# Editing a minibinder against a bacterial HEPN domain

The target was a bacterial HEPN domain-containing protein. Its site was a largely helical surface with neighboring loops, where charged and greasy side chains lay close together.

Target sequence: MNEAQRQLVQSWLTKAQRDLASARVLAAHDKPLLDTAVYHCQQAAEKAVKGFLVFHDCEFEKIHDIETLIHSAIPYESKFSSWMKVGRLLTPYARIFRYPGDAVEPPIEQFEQAMFSATKLYEFVLSVLPEEVHPEK

Starting 72-residue minibinder: MTVRELIEAALNDPNESEAVKEAARRQREVLSVLLDAYDKEGMSPEDIADELDNARDYLEGKARAIREAEAQ

The two are predicted to dock like this:
Amino acid sequence: MNEAQRQLVQSWLTKAQRDLASARVLAAHDKPLLDTAVYHCQQAAEKAVKGFLVFHDCEFEKIHDIETLIHSAIPYESKFSSWMKVGRLLTPYARIFRYPGDAVEPPIEQFEQAMFSATKLYEFVLSVLPEEVHPEK
Amino acid sequence: MTVRELIEAALNDPNESEAVKEAARRQREVLSVLLDAYDKEGMSPEDIADELDNARDYLEGKARAIREAEAQ
Repeated sequence: MNEAQRQLVQSWLTKAQRDLASARVLAAHDKPLLDTAVYHCQQAAEKAVKGFLVFHDCEFEKIHDIETLIHSAIPYESKFSSWMKVGRLLTPYARIFRYPGDAVEPPIEQFEQAMFSATKLYEFVLSVLPEEVHPEK
Repeated sequence: MTVRELIEAALNDPNESEAVKEAARRQREVLSVLLDAYDKEGMSPEDIADELDNARDYLEGKARAIREAEAQ
């Protein structure tokens, strides 16, 4: 793997880490902004799996959903198959605009589940990638 | 179009639906919260740009979905 590819993988994982941080900030605000907090959880998971796919030189330019991204990762790391349920959990949060006029704010319990699942998927992705592509400390 | 331009365009358009305007105001609040928190952390220009891109993509998708639902 050349340095440009290493930096690109690191960039995806750094953006995923930032999305997890943004989710925490939005949920901890005095008036929690949970609709966008869960969106950032989904974005973190998506970017983490994209970083894994870039590491394996796998194209995903037209893949826009976390379930398909996780499925595409399975040939390179079979343990991704156990993460398909997390993909299904996070899918609704990719676009919380399916029905305008419905409740805008997800319950705190849904955020907590999304946050836990996205964090665990991110940690799993780090565990199957070499430390040289991990975000800097 | 930047997320700020999208927000201003929606809020200043008398023909734009109230649901889209509410989404724009919500996104403005989200950005204010995130940028204030990250200003104290010394957020890099690249991190700010990424957050603005996230916000633009989210608002564009939400506005599109609202307009499509209202057109049915």

The binder faced this site with its second and third helices. Each mutant was made from the best design so far, called the template. All structures and binding effects here were computed, not measured.

## 1. L34V, D57R and A65R

Together, L34V, D57R and A65R were expected to make a much weaker binder. The binder's Leu34 had rested on target Ser22, Val25 and Leu26, Ala65 had met Phe97, and Asp57 had grazed Tyr39. The mutant had no reliable placement, and no single edit could be blamed.

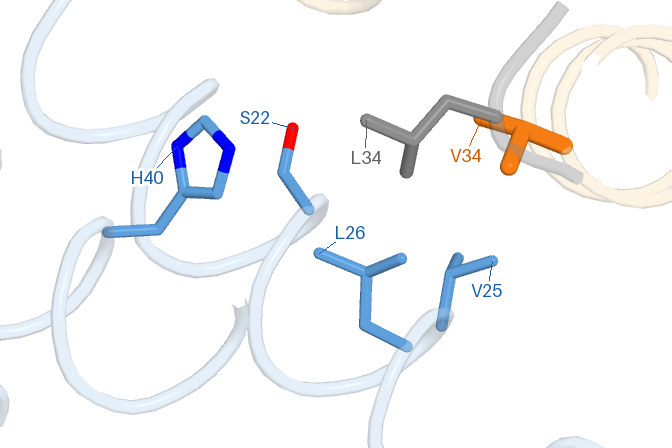
L34V near target Ser22, Val25 and Leu26, with the old side chain gray, the new one orange and target residues blue. The close-ups each come from a single predicted structure, whose polar contacts are dashed; the description keeps to bonds found in a majority of the models.

## 2. R26H

R26H gave what was expected to be a weaker binder. In helix 2, the binder's Arg26 had formed salt bridges with target Asp35 and Glu105. Histidine hydrogen-bonded to Asp35 and Thr36 instead. Shorter and mostly neutral, it probably suited this acidic patch less well.

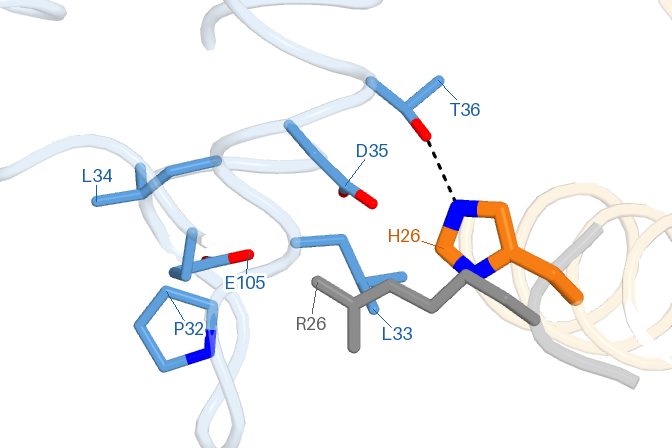
R26H with target Asp35, Thr36 and Glu105.

## 3. A37R, K62R and A65P

A much weaker binder was expected from A37R, K62R and A65P. The binder's Ala37 had touched target Val25, while Lys62 and Ala65 had leaned on Phe97. No convincing complex emerged. Proline may have disrupted helix 3, though it was never tested alone.

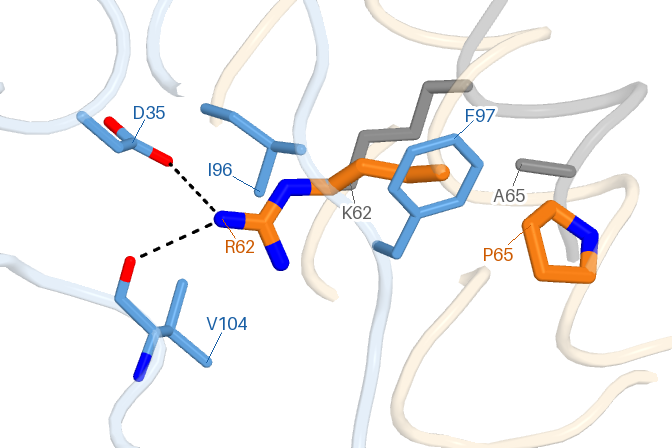
K62R and A65P near target Asp35, Ile96 and Phe97.

## 4. L34V

On its own, L34V was expected to be a far weaker binder, with no dependable docking position. Shorter, beta-branched valine probably could not reproduce leucine's fit against target Ser22, Val25 and Leu26. This edit could therefore have been enough to explain the first mutant.

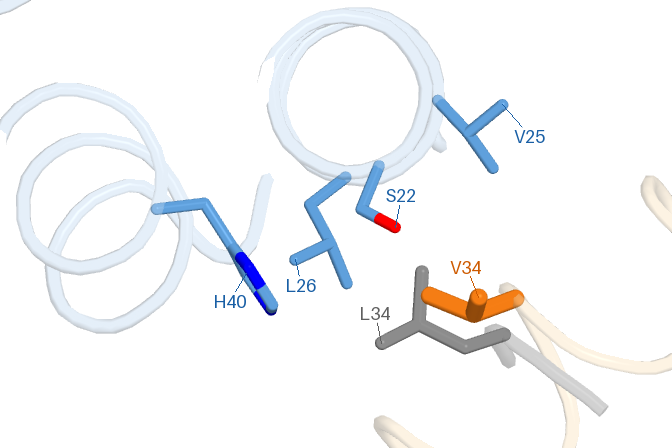
L34V beside target Ser22, Val25, Leu26 and His40.

## 5. D50Q

D50Q was expected to be a stronger binder and became the template. In helix 3, the binder's Asp50 had made a salt bridge with target Lys15. Glutamine still lay against Lys15 and hydrogen-bonded to its backbone, as well as to Asp19 and Lys47. A neutral amide can both donate and accept hydrogen bonds, which likely suited these mixed charges.

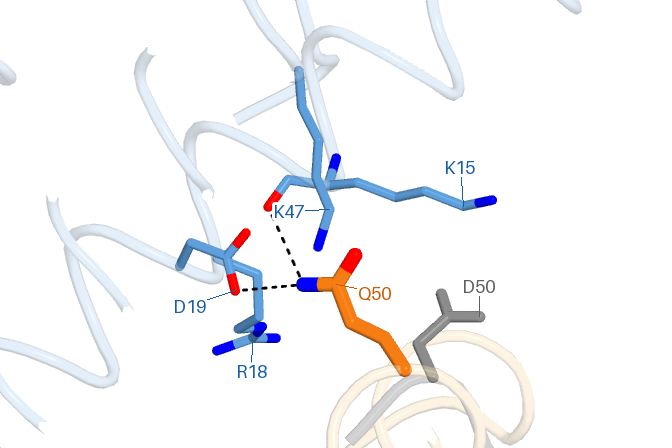
D50Q among target Lys15, Arg18, Asp19 and Lys47.

## 6. Q50D, N54D and Y58F

Combining Q50D, N54D and Y58F was expected to yield a much weaker binder. The binder's restored Asp50 paired with target Lys15 and Arg18. Asp54 paired with Lys47 but put a negative charge beside Asp19, formerly asparagine's hydrogen-bond partner. Binder Phe58 kept tyrosine's contact with target Tyr39 but lost Thr36 and Ile96. The new salt bridges apparently did not compensate.

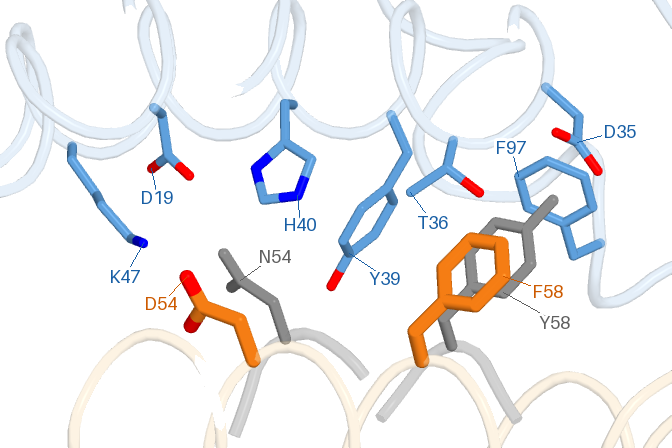
Y58F and N54D with target Asp19, Thr36, Tyr39 and Lys47.

## 7. V30L, K62T and A65S

The mutant carrying V30L, K62T and A65S was expected to be a far weaker binder and could not be placed reliably. The binder's Val30 had nestled against target Leu26, Leu33 and Thr36, whereas Lys62 and Ala65 only brushed the target. Crowding by leucine was one possible cause.

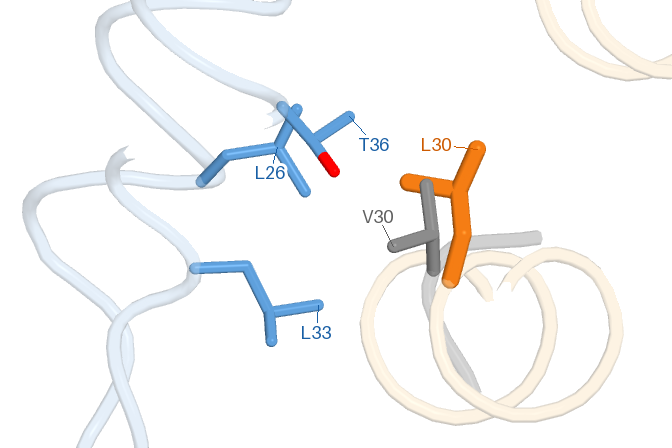
V30L against target Leu26, Leu33 and Thr36.

## 8. L34M, Y38H and Y58M

With L34M, Y38H and Y58M, the expectation was a much weaker binder. Both methionines kept their predecessors' packing partners. The binder's His38, however, lost tyrosine's packing on target Arg18 and hydrogen bonding to Ser22. That was the most visible local loss, but its cost was not isolated.

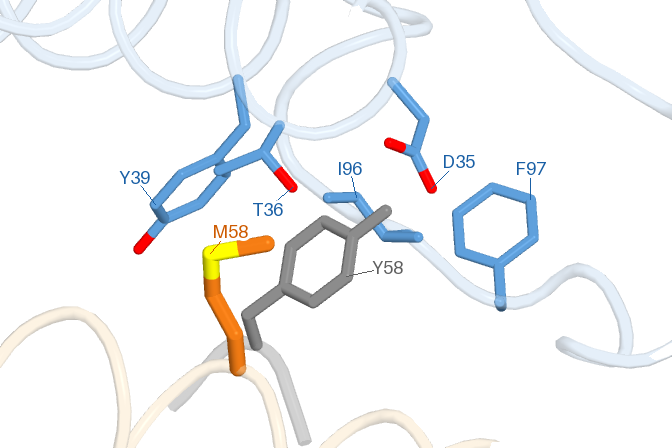
Y58M near target Thr36, Tyr39 and Ile96.

## 9. R26V, D47N and Y58M

R26V, D47N and Y58M produced a mutant expected to be a far weaker binder. The binder's Val26 had no lasting contact, giving up arginine's pairing with target Asp35 and Glu105. Asn47 touched target Arg18 without the former salt bridge, and Met58 lost Thr36. Removing complementary charges probably contributed.

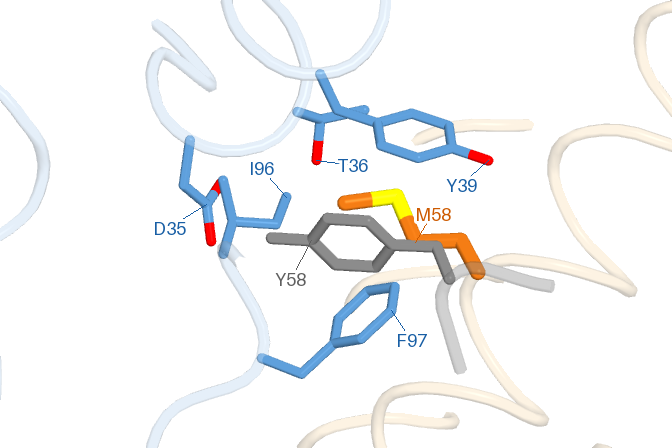
Y58M with target Asp35, Thr36, Tyr39 and Ile96.

## 10. E51M

E51M was expected to be a much weaker binder. Despite sitting near the like-charged target Asp19, the binder's Glu51 had hydrogen-bonded to Ser22 and His40. Methionine found no stable partner, suggesting that those polar bonds outweighed the repulsion.

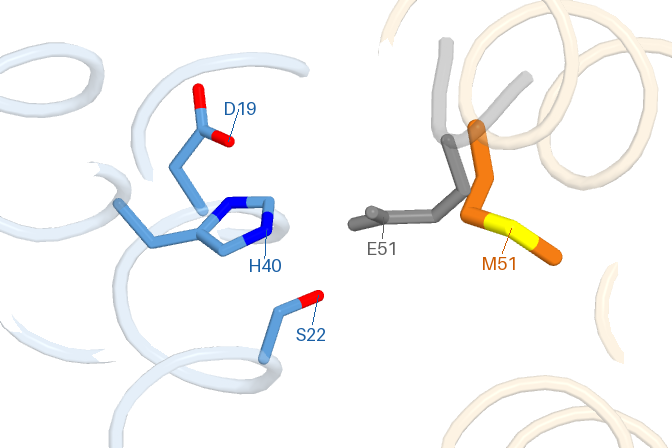
E51M near target Asp19, Ser22 and His40.

## 11. V30A

A stronger binder was expected from V30A, which was carried forward. Alanine kept valine's contact with target Thr36 but let go of Leu26 and Leu33. Nearby, the binder's Val33 moved from target Leu33 onto Val25 and Leu26, and Glu29 gained a hydrogen bond to His29. The smaller side chain may have let helix 2 settle more comfortably.

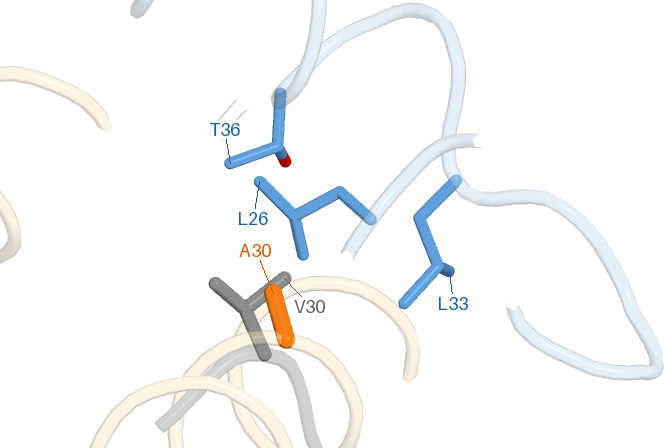
V30A beside target Leu26, Leu33 and Thr36.

## 12. E51M

On the new template, E51M was expected to make a far weaker binder. Here the binder's Glu51 had formed a salt bridge with target Lys47. Methionine again held no steady contact, and the binder shifted. In both settings, this position seemed to need a polar group.

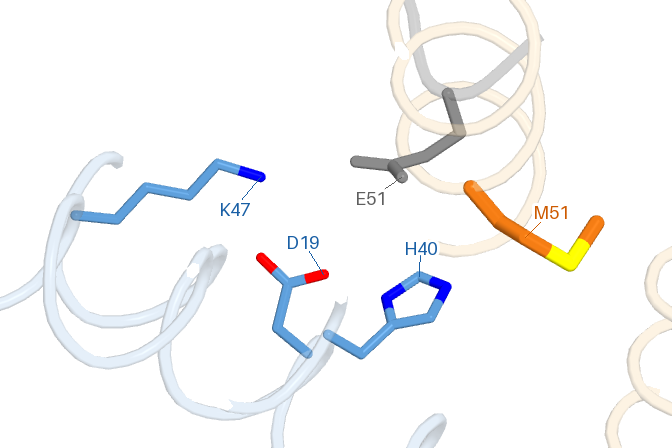
E51M with target Asp19, His40 and Lys47.

## 13. Y38W

Y38W was expected to be about as strong a binder as the template, which stayed unchanged. The binder's Tyr38 now only skimmed target Ser22 and His40. Tryptophan hydrogen-bonded to Ser22, but binder Val33 slipped off target Val25 and Leu26, perhaps cancelling the gain.

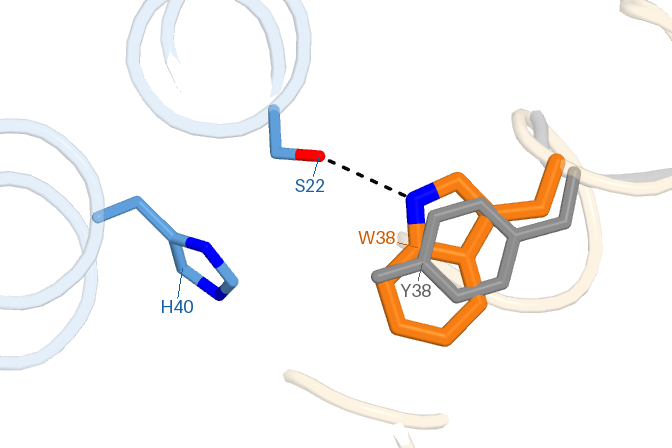
Y38W near target Ser22 and His40.

## 14. V33Q, L34F and G61L

V33Q, L34F and G61L added up to what was expected to be a much weaker binder, with no trustworthy placement. The binder's Val33 and Leu34 had covered the patch around target Leu26, while Gly61 had scarcely met Arg95 and Phe97. Added polarity or bulk may have spoiled the fit.

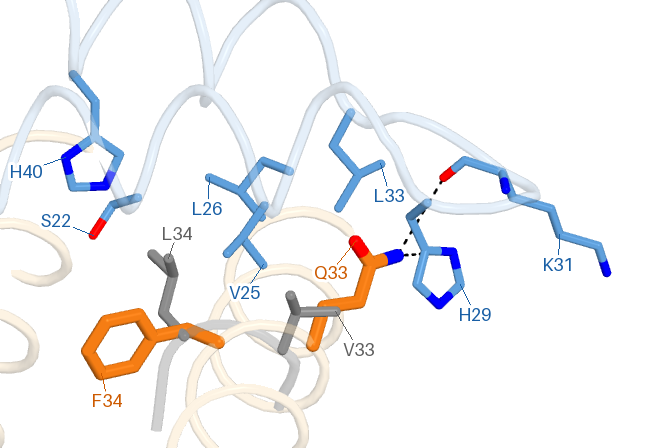
V33Q and L34F near target Ser22, Val25, Leu26 and His29.

## 15. G61K

The expectation for G61K was a weaker binder. Unlike glycine, lysine reached target Tyr93, lying against it and forming a hydrogen bond. But the binder's Tyr58 lost contact with target Arg95 and Phe97, so the long side chain may have disturbed the packing of helix 3.

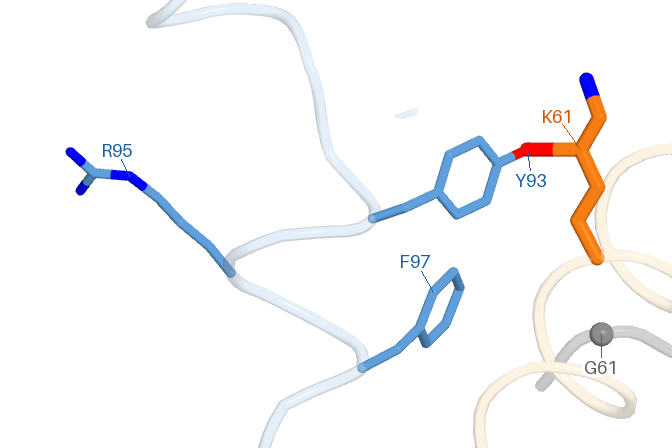
G61K with target Tyr93, Arg95 and Phe97.

## 16. E29D, E41W and A69V

The combination of E29D, E41W and A69V was expected to be a stronger binder and became the template. Where the binder's Glu41 had no steady partner, tryptophan spread over target Ala21, Ser22 and Val25. Asp29 kept touching target Leu33 but lost His29, and position 69 moved from target Pro100 to Phe97. The added nonpolar packing plausibly helped, though the edits shared the credit.

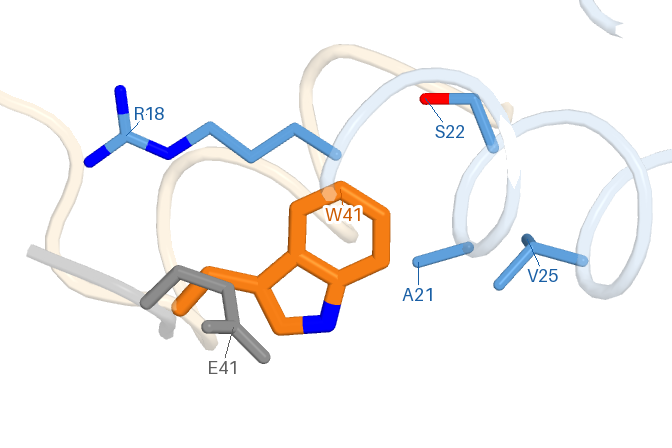
E41W with target Arg18, Ala21, Ser22 and Val25.

## 17. A30L

A30L was expected to be a far weaker binder. The binder's Ala30 had sat against target Thr36, and with leucine no credible complex was found. Since valine was tolerated and alanine preferred, the space probably could not hold anything as large as leucine.

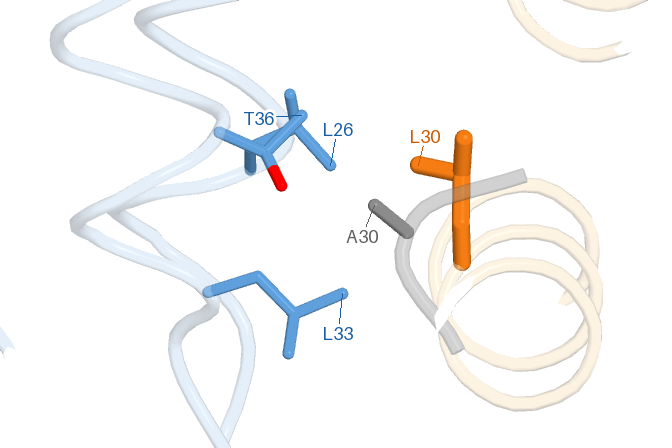
A30L near target Leu26, Leu33 and Thr36.

## 18. W41L

From W41L, a much weaker binder was expected. Leucine touched target Ala21 and its backbone hydrogen-bonded to Arg18, but it lost tryptophan's cover of Ser22 and Val25. The binder's Glu51 also lost its salt bridge to target Lys47. The broad ring seemed to matter beyond mere greasiness.

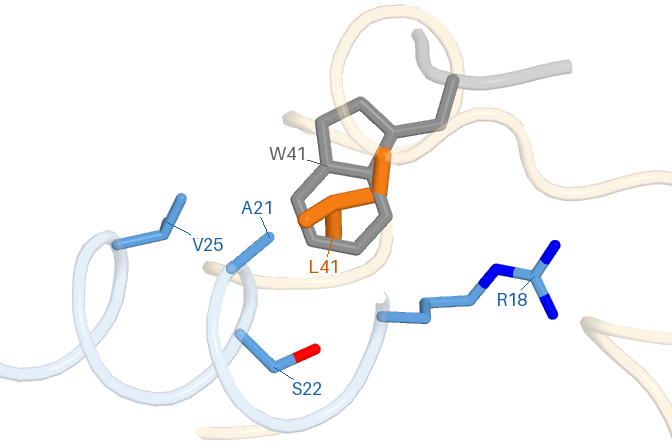
W41L beside target Arg18, Ala21, Ser22 and Val25.

## 19. E22N

E22N was expected to be neither a stronger nor a weaker binder, and was not kept. Both glutamate and asparagine merely grazed target Val104, so this peripheral position probably contributed little.

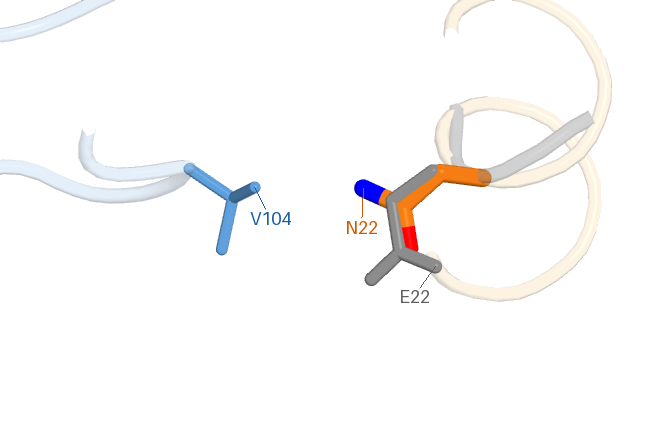
E22N next to target Val104.

## The resulting design

The best design was mutant 16, carrying E29D, V30A, E41W, D50Q and A69V. It had a confidently modelled interface and was expected to be a much stronger binder than the start.

Its sequence: MTVRELIEAALNDPNESEAVKEAARRQRDALSVLLDAYDKWGMSPEDIAQELDNARDYLEGKARAIREVEAQ

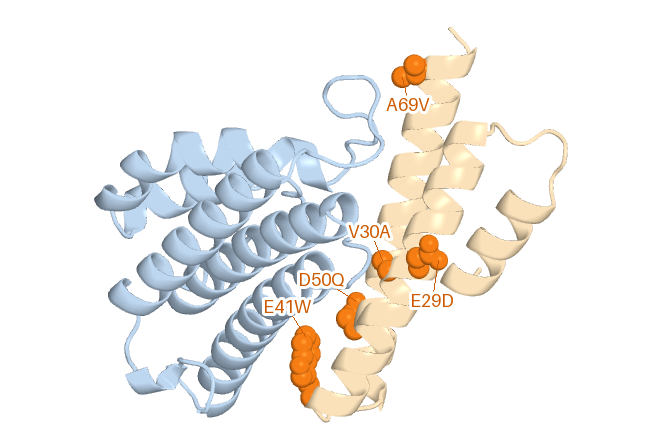
The final complex, with the target pale blue, the binder pale orange and side chains that differ from the start as orange spheres.

## What this target wanted

On the binder's helix 2, the predictions favored arginine at 26 for target Asp35 and Glu105, a small alanine at 30 against Thr36, leucine at 34 against Leu26, and tryptophan at 41 across Ala21, Ser22 and Val25.

On helix 3, they favored glutamate at 51 near target Lys47. Glutamine was preferred to aspartate at 50, although its contacts did not persist in the final model. Binder Asp47 paired with target Arg18, Tyr58 rested on Tyr39, Lys62 paired with Asp35, and Ala65, Ile66 and Val69 gathered around Phe97, but none of these was tested alone.

The predictions argued against histidine at binder position 26, leucine at 30 or 41, valine at 34, methionine at 51 and lysine at 61. Overall, they favored side chains sized to the available space, with polar groups kept wherever the target offered them partners.